Student: The target is the chemotaxis protein CheW from Paenibacillaceae: MEVSQQDQYIVIELGAEKYALKISEVYEIIKMQKITAVPNSKTFLEGVTNIRGKIVPIISLRKRFQLGETAVTPKTRIVVVNHNEEMIGIVVDGVNQVIRFSEIQPATEIVAGIDSSYLQGIGLSEEGLIGILNLHHVLVG

The starting design is a 65-residue minibinder: MSEEARRRLEELMRFLARFERELREWVEALGDGGASPEEKEKAFERYDDAFIDAFNAYVRLRRAL

This is the structural model for those sequences.
């Protein structure tokens, strides 16, 4: 899936860092709800939860990016995305805004605080450089 | 425009109206010294919830177009 300056992105927060997801990949954003742990799963898999009758796996981006844990707050959200026609929830510290980028650069040219393999590009905005997540690599590894 | 898209647009308009009200209330709480820190925090939480509801309504409308 290609990134484009014309696309809209939702900006998410992880601590002091911001990342972006293409809106076409987002089904919805929900508040934290109870997550049932799955034994012997990857460390970044928090577990599963029921979203409107479907069992949806939930991952922690903080654990995926090795950024340490934080407490759940009223701003904590689950971003429900589409991956291979399946719903997957991604826990983020908050959701910031919808933007378009003035320019998108290849991730290999700019370090965004995480492994560049998790990024499909770096977007330039008035708020600075924002890493655009490569959901396939983030979710599959 | 389809009937589903029309319903989604009406839904989005209602959430945008709420979002505007909550945004205004939060900004007013920040700018006038009468609000306690707890009142400011609650105003922010309402604004944040309203933003998310409007965003979800927008996404649903996009899918219906």
């Amino acid at each position: 899936m290609e990134v484009s300056q014309q696309d809209q992105y939702i900006v998410i927060e992880l601590g002091a860092e911001k990342y972006a997801l293409k809106i076409s990949e987002v089904y919805e954003i929900i508040k934290m709800q109870k997550i049932t742990a799955v034994p012997n799963s990857k460390t970044f898999l928090e577990g599963v939860t029921n979203i409107r009758g479907k069992i949806v796996p939930i991952i922690s981006l903080r654990k995926r990016f090795q950024l340490g844990e934080t407490a759940v707050t009223p701003k904590t959200r689950i971003v429900v995305v589409n991956h291979n026609e399946e719903m997957i929830g991604i826990v983020v510290d908050g959701v910031n805004q919808v933007i378009r980028f003035s320019e998108i650069q290849p991730a290999t040219e700019i370090v965004a605080g995480i492994d560049s393999s998790y990024l499909q590009g770096i977007g330039l905005s008035e708020e600075g450089l924002i890493g655009i997540l490569n959901l396939h690599h983030v979710l599959v590894g | 425009m389809s009937e589903e898209a029309r319903r989604r647009l009406e839904e989005l308009m209602r959430f945008l109206a709420r979002f505007e009200r909550e945004l205004r209330e939060w900004v007013e709480a920040l700018g006038d010294g009468g609000a306690s820190p707890e009142e400011k925090e609650k105003a922010f939480e309402r604004y944040d919830d309203a933003f998310i509801d409007a965003f979800n309504a927008y996404v649903r409308l996009r899918r219906a177009l």

Where do they meet?

Tutor: The binder's second helix lies across CheW strands bearing I10, I29, R77 and V95 to V98, and reaches loop residues including Q8, K31, P74 and K75. The structures, and every verdict on binding, are computed rather than measured. Each candidate is made from the best design so far, the template, and compared with it.

Student: The binder's Y58 rests against target Q8 and hydrogen-bonds to it. What does the replacement Y58L do?

Tutor: It is predicted to bind far worse. No reliable bound arrangement emerges, so I can only infer that leucine misses the ring's reach or its hydroxyl.

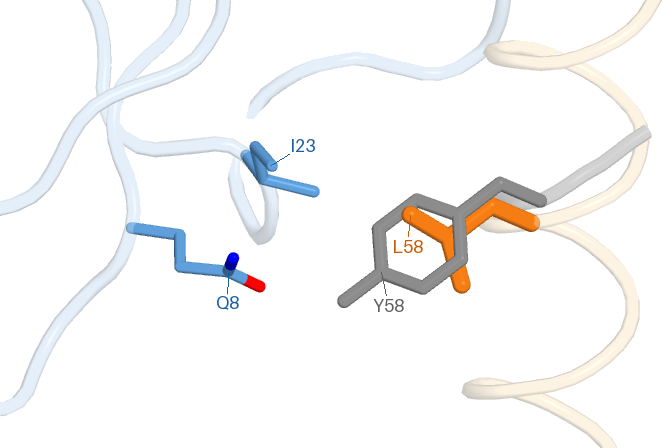
Y58L beside Q8 and I23, with the old side chain gray, the new one orange and target residues blue. Here and below, any dashes link polar atoms that lie close in one sampled model; the text follows the consensus of the predictions, so the two can differ.

Student: And Y58S, at that same contact with Q8?

Tutor: Computed binding goes down sharply, again without a trustworthy complex. Apparently a hydroxyl on a short side chain cannot stand in for tyrosine.

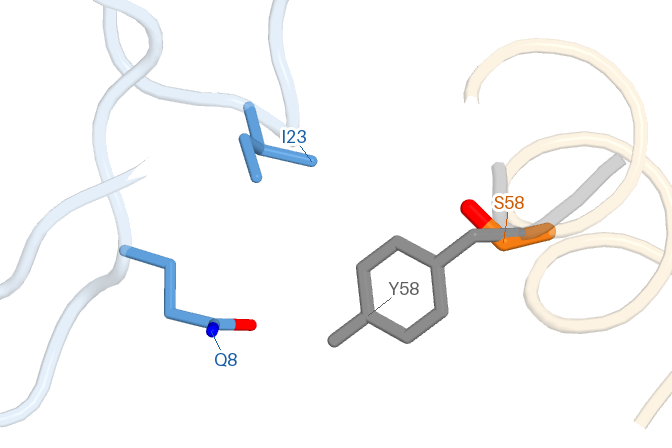
Y58S with target Q8 and I23.

Student: Binder F55 sits among target I10, I23, V26, I29 and V98. How does F55M fare?

Tutor: It comes out far behind in the prediction, with its placement uncertain. Flexible methionine probably fills this hydrophobic patch less well than a broad, rigid ring.

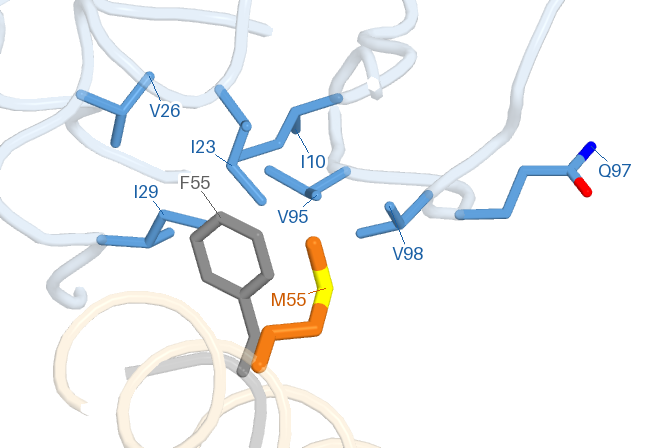
F55M among target I10, I23, V26, I29 and V98.

Student: Binder D48 forms a salt bridge with target R77. What about D48R?

Tutor: We expect a much weaker binder. It finds no convincing position, plausibly because it brings a positive charge toward target R77 and K75.

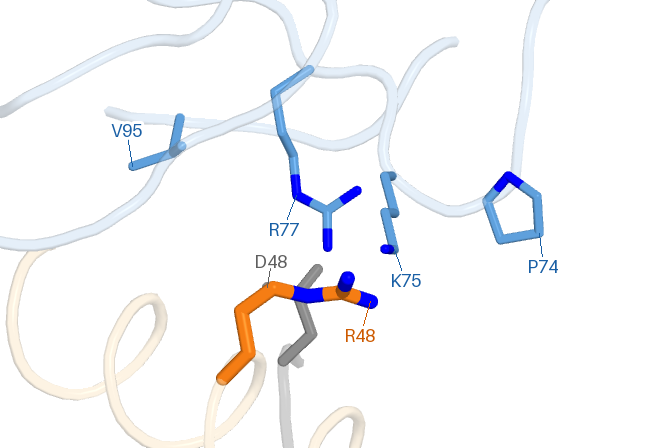
D48R with target P74, K75, R77 and V95.

Student: Binder I52 touches target I29 and V95. What happens with I52V?

Tutor: Computed binding goes up, and this becomes the template. Valine touches target I29 and R77, while binder F51 gains contact with V95. Removing one carbon may let the helix settle more snugly.

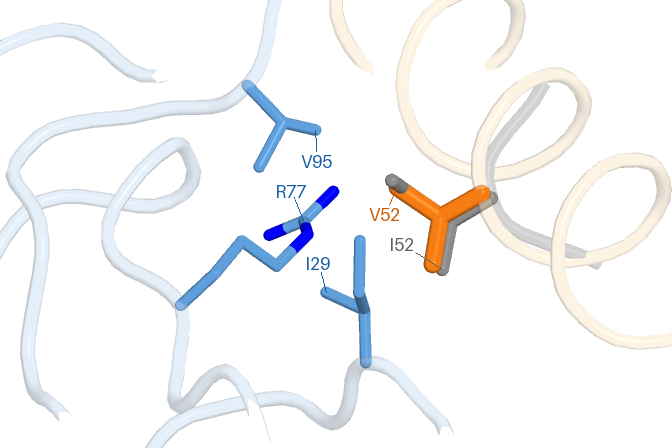
I52V with target I29, R77 and V95.

Student: The binder's own L23, in its first helix, has no lasting contact with CheW. And L23A?

Tutor: It is predicted to bind better, so the template now carries L23A and I52V. Alanine makes no lasting contact either, so the contacts don't explain the gain.

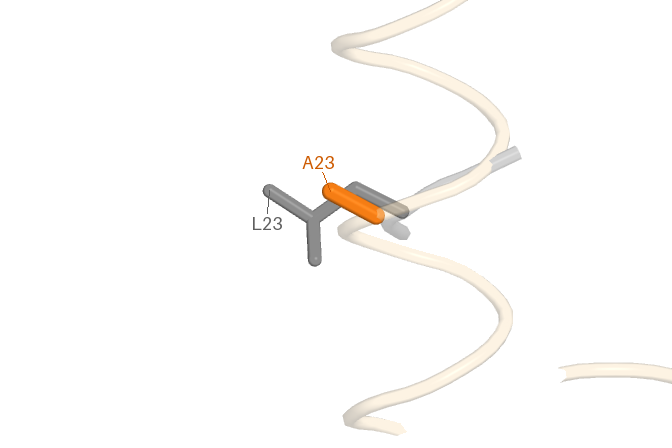
L23A, with no target residue near enough to show.

Student: What if D48, still paired with target R77, undergoes D48E?

Tutor: That falls far behind in the prediction. Glutamate leans on target K75 without the salt bridge, and binder V52 also loses R77. The same charge, held one carbon farther out, seems to be misplaced.

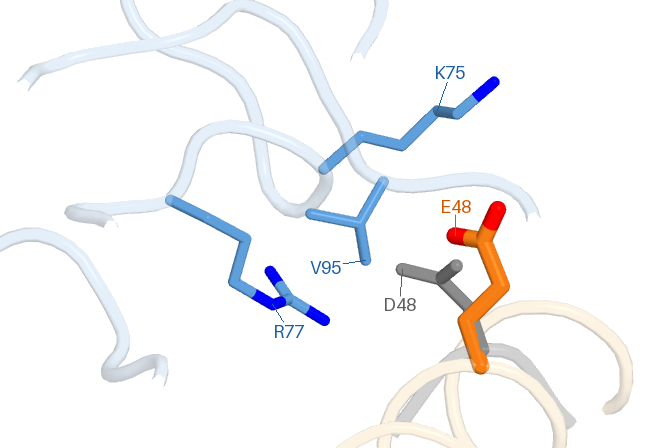
D48E with target K75, R77 and V95.

Student: The template's V52 touches target I29 and R77. How does V52L compare?

Tutor: It is predicted to bind worse, although leucine keeps both contacts and adds target I30. Compact shape probably matters more here than extra reach.

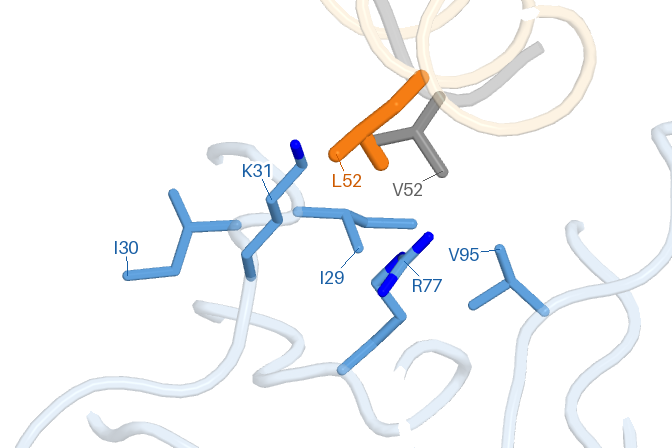
V52L with target I29, I30 and R77.

Student: And V52E, against the same I29 and R77?

Tutor: Computed binding drops steeply, leaving no dependable complex to inspect. Burying a charge against I29 likely costs more than nearby R77 could repay.

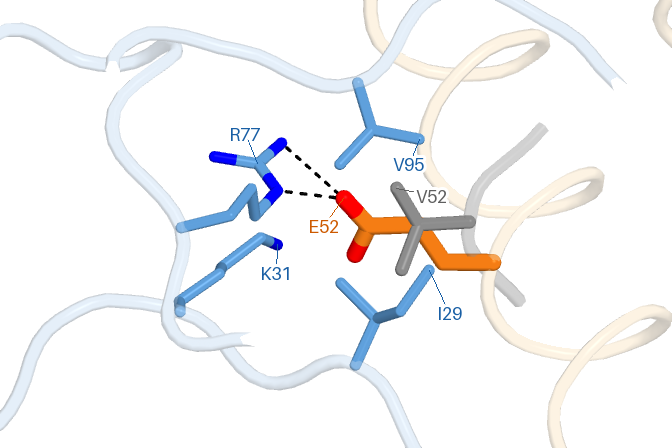
V52E with target I29, K31, R77 and V95.

Student: Binder F44 lies against target K75. What does F44D do?

Tutor: It is expected to be a weaker binder, even though binder D44 and D48 both form salt bridges with K75. Ion pairs compete with water, and may be worth less than a ring along the lysine's carbon chain.

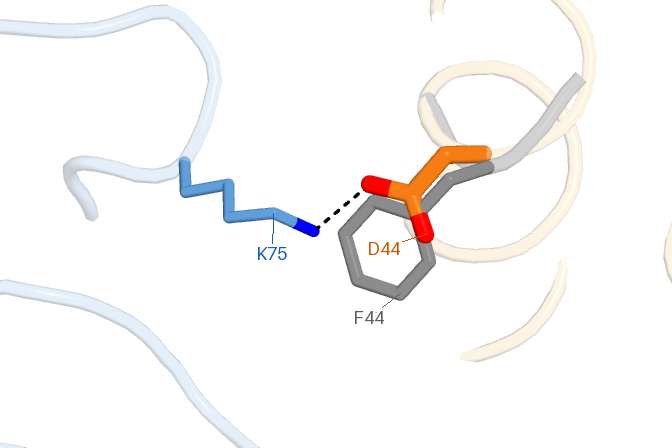
F44D beside target K75.

Student: How about D48Q, at the salt bridge with target R77?

Tutor: It is predicted to bind much worse. Glutamine only grazes target K75, R77 and V95, and binder R62 loses its hydrogen bond to target Q8. The amide seems to offer nothing firm in exchange for the bridge.

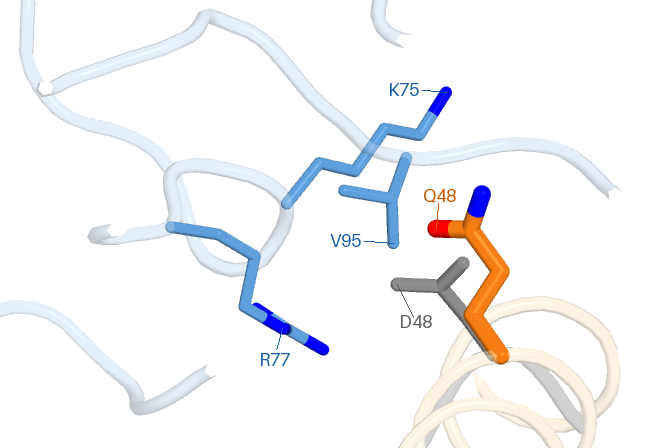
D48Q with target K75, R77 and V95.

Student: Binder E45 touches target P74. What comes of E45M?

Tutor: Computed binding is about unchanged, so the template stays. Methionine touches both P74 and K75, which suggests that neither the charge nor the added contact is decisive.

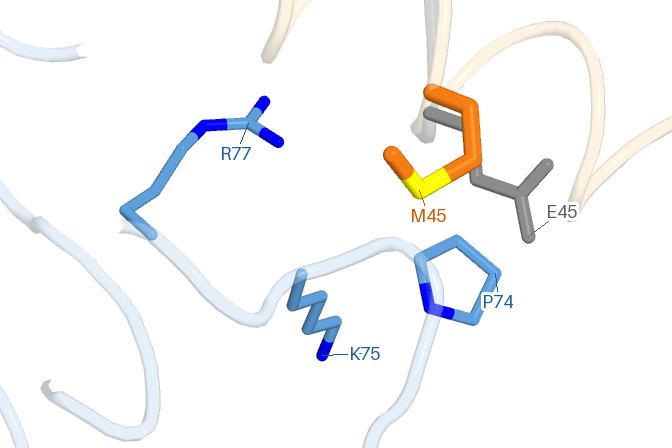
E45M with target P74, K75 and R77.

Student: Binder F51 covers target I10, V95, N96 and Q97. What about F51L?

Tutor: The prediction puts it far behind, with no settled placement. Leucine is probably too small to span that strand surface.

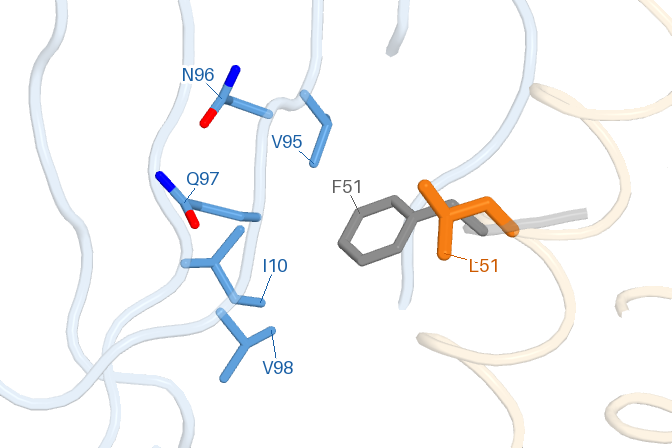
F51L with target I10, V95, N96 and Q97.

Student: And F44R, where the ring meets target K75?

Tutor: Computed binding goes down. Arginine still touches K75, but puts like charges together, and binder D48 loses its bridge to target R77. Repulsion may unsettle this end of the interface.

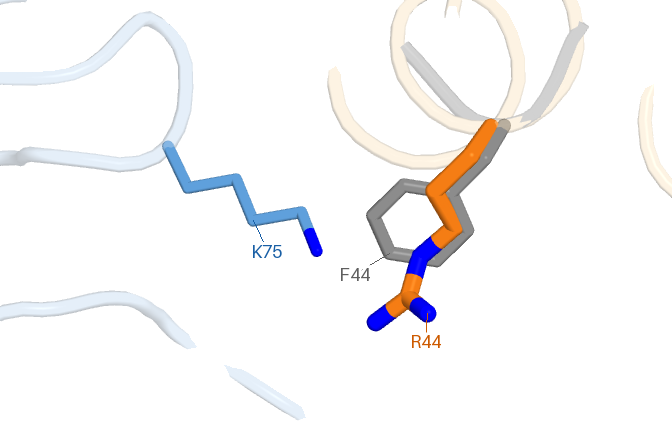
F44R beside target K75.

Student: What does D48A do, in place of the aspartate paired with target R77?

Tutor: It is expected to be a far weaker binder. Alanine makes no persistent contact, and target Q8 loses both its packing with binder Y58 and its hydrogen bond from R62. Losing this anchor may loosen the helix along its length.

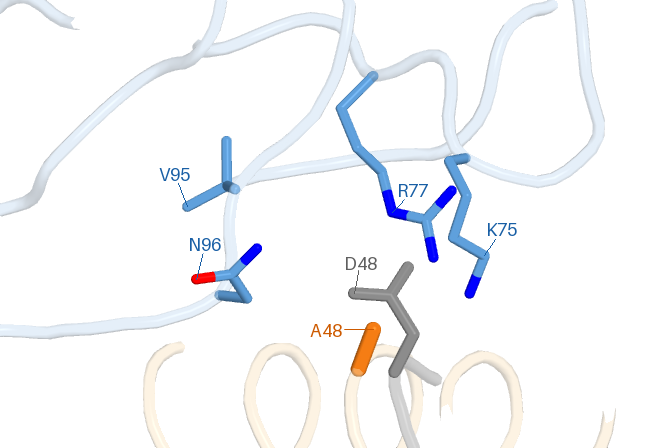
D48A with target K75, R77, V95 and N96.

Student: And V52R, where valine meets target I29 and R77?

Tutor: It is predicted to bind far worse, and no credible complex forms. Arginine is presumably too bulky, and its charge ill suited to target K31 and R77.

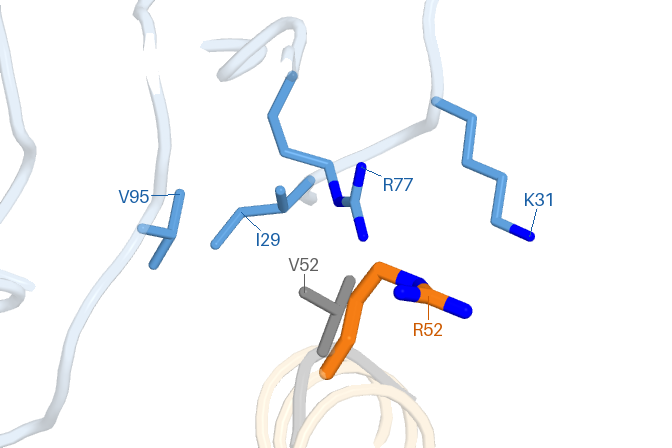
V52R with target I29, K31, R77 and V95.

Student: How does F51M fare, where the ring covers target I10 and V95 to Q97?

Tutor: Computed binding falls a long way. Methionine retains only N96, suggesting that a narrow chain cannot match the ring's flat face.

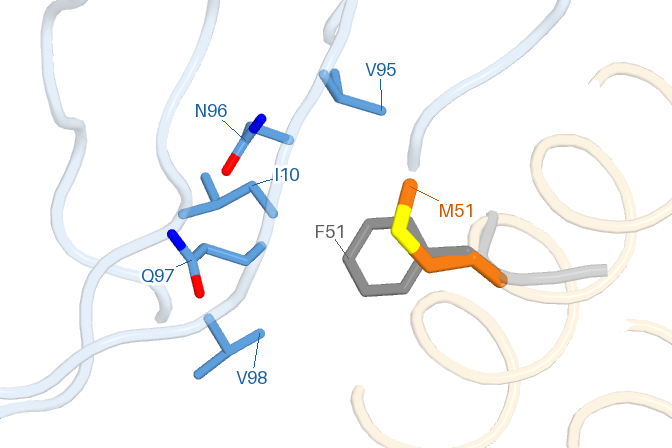
F51M with target I10, V95, N96 and Q97.

Student: What about D48Y, at the salt bridge with target R77?

Tutor: It comes out ahead in the prediction and joins L23A and I52V in the template. Tyrosine lies against target K75, R77 and V95 and hydrogen-bonds to the backbone of K75 and V95, while binder V52 loses R77. These new contacts apparently outweigh the salt bridge, so the position seems to need a firm fit more than a negative charge.

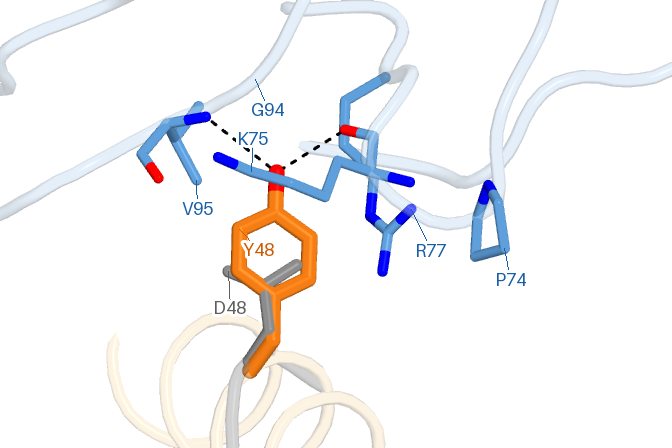
D48Y with target K75, R77 and V95.

Student: In this template, F51 still covers target I10 and V95 to Q97. What does F51L do here?

Tutor: It is predicted to bind worse. Leucine merely brushes target N96, and binder Y48 no longer rests on V95. Binder F55 trades target I23 and V26 for V95, N96 and Q97, as though shifting toward the vacated space.

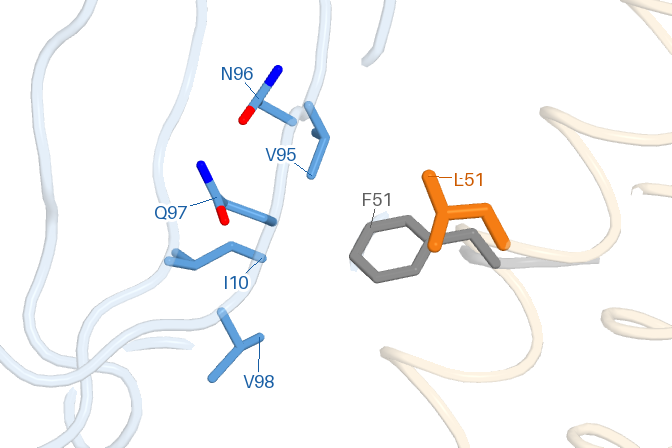
F51L in the Y48 template, with target I10, V95, N96 and Q97.

Student: Which design is best overall?

Tutor: The one carrying L23A, D48Y and I52V, which has a confidently modelled interface and is predicted to bind far better than the start: MSEEARRRLEELMRFLARFEREAREWVEALGDGGASPEEKEKAFERYYDAFVDAFNAYVRLRRAL

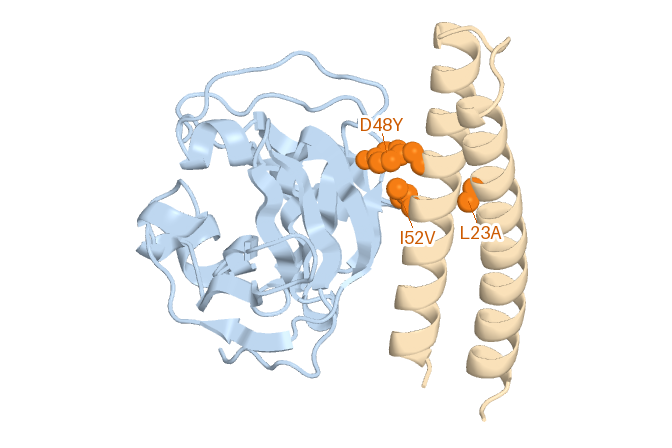
The final complex, with CheW pale blue, the binder pale orange and the side chains from L23A, D48Y and I52V as orange spheres.

Student: So what does this target want from a binder?

Tutor: The predictions favor a helix presenting a row of aromatic side chains: Y48 reaching the backbone of target K75 and V95, F51 across the strand surface, F55 in the hydrophobic patch, and Y58 at target Q8. Among them, position 52 does best with compact, nonpolar valine against target I29. F44 is preferred to either charge tried, while position 45 tolerates methionine. Binder D49 also forms salt bridges with target K31 and R77, and binder N56 and R63 hydrogen-bond to the target backbone, though no candidate tests them.

The predictions argue against giving up the rings at 51, 55 or 58, against added bulk or charge at 52, and against arginine, glutamate, glutamine or alanine at 48, where aspartate serves but tyrosine does better.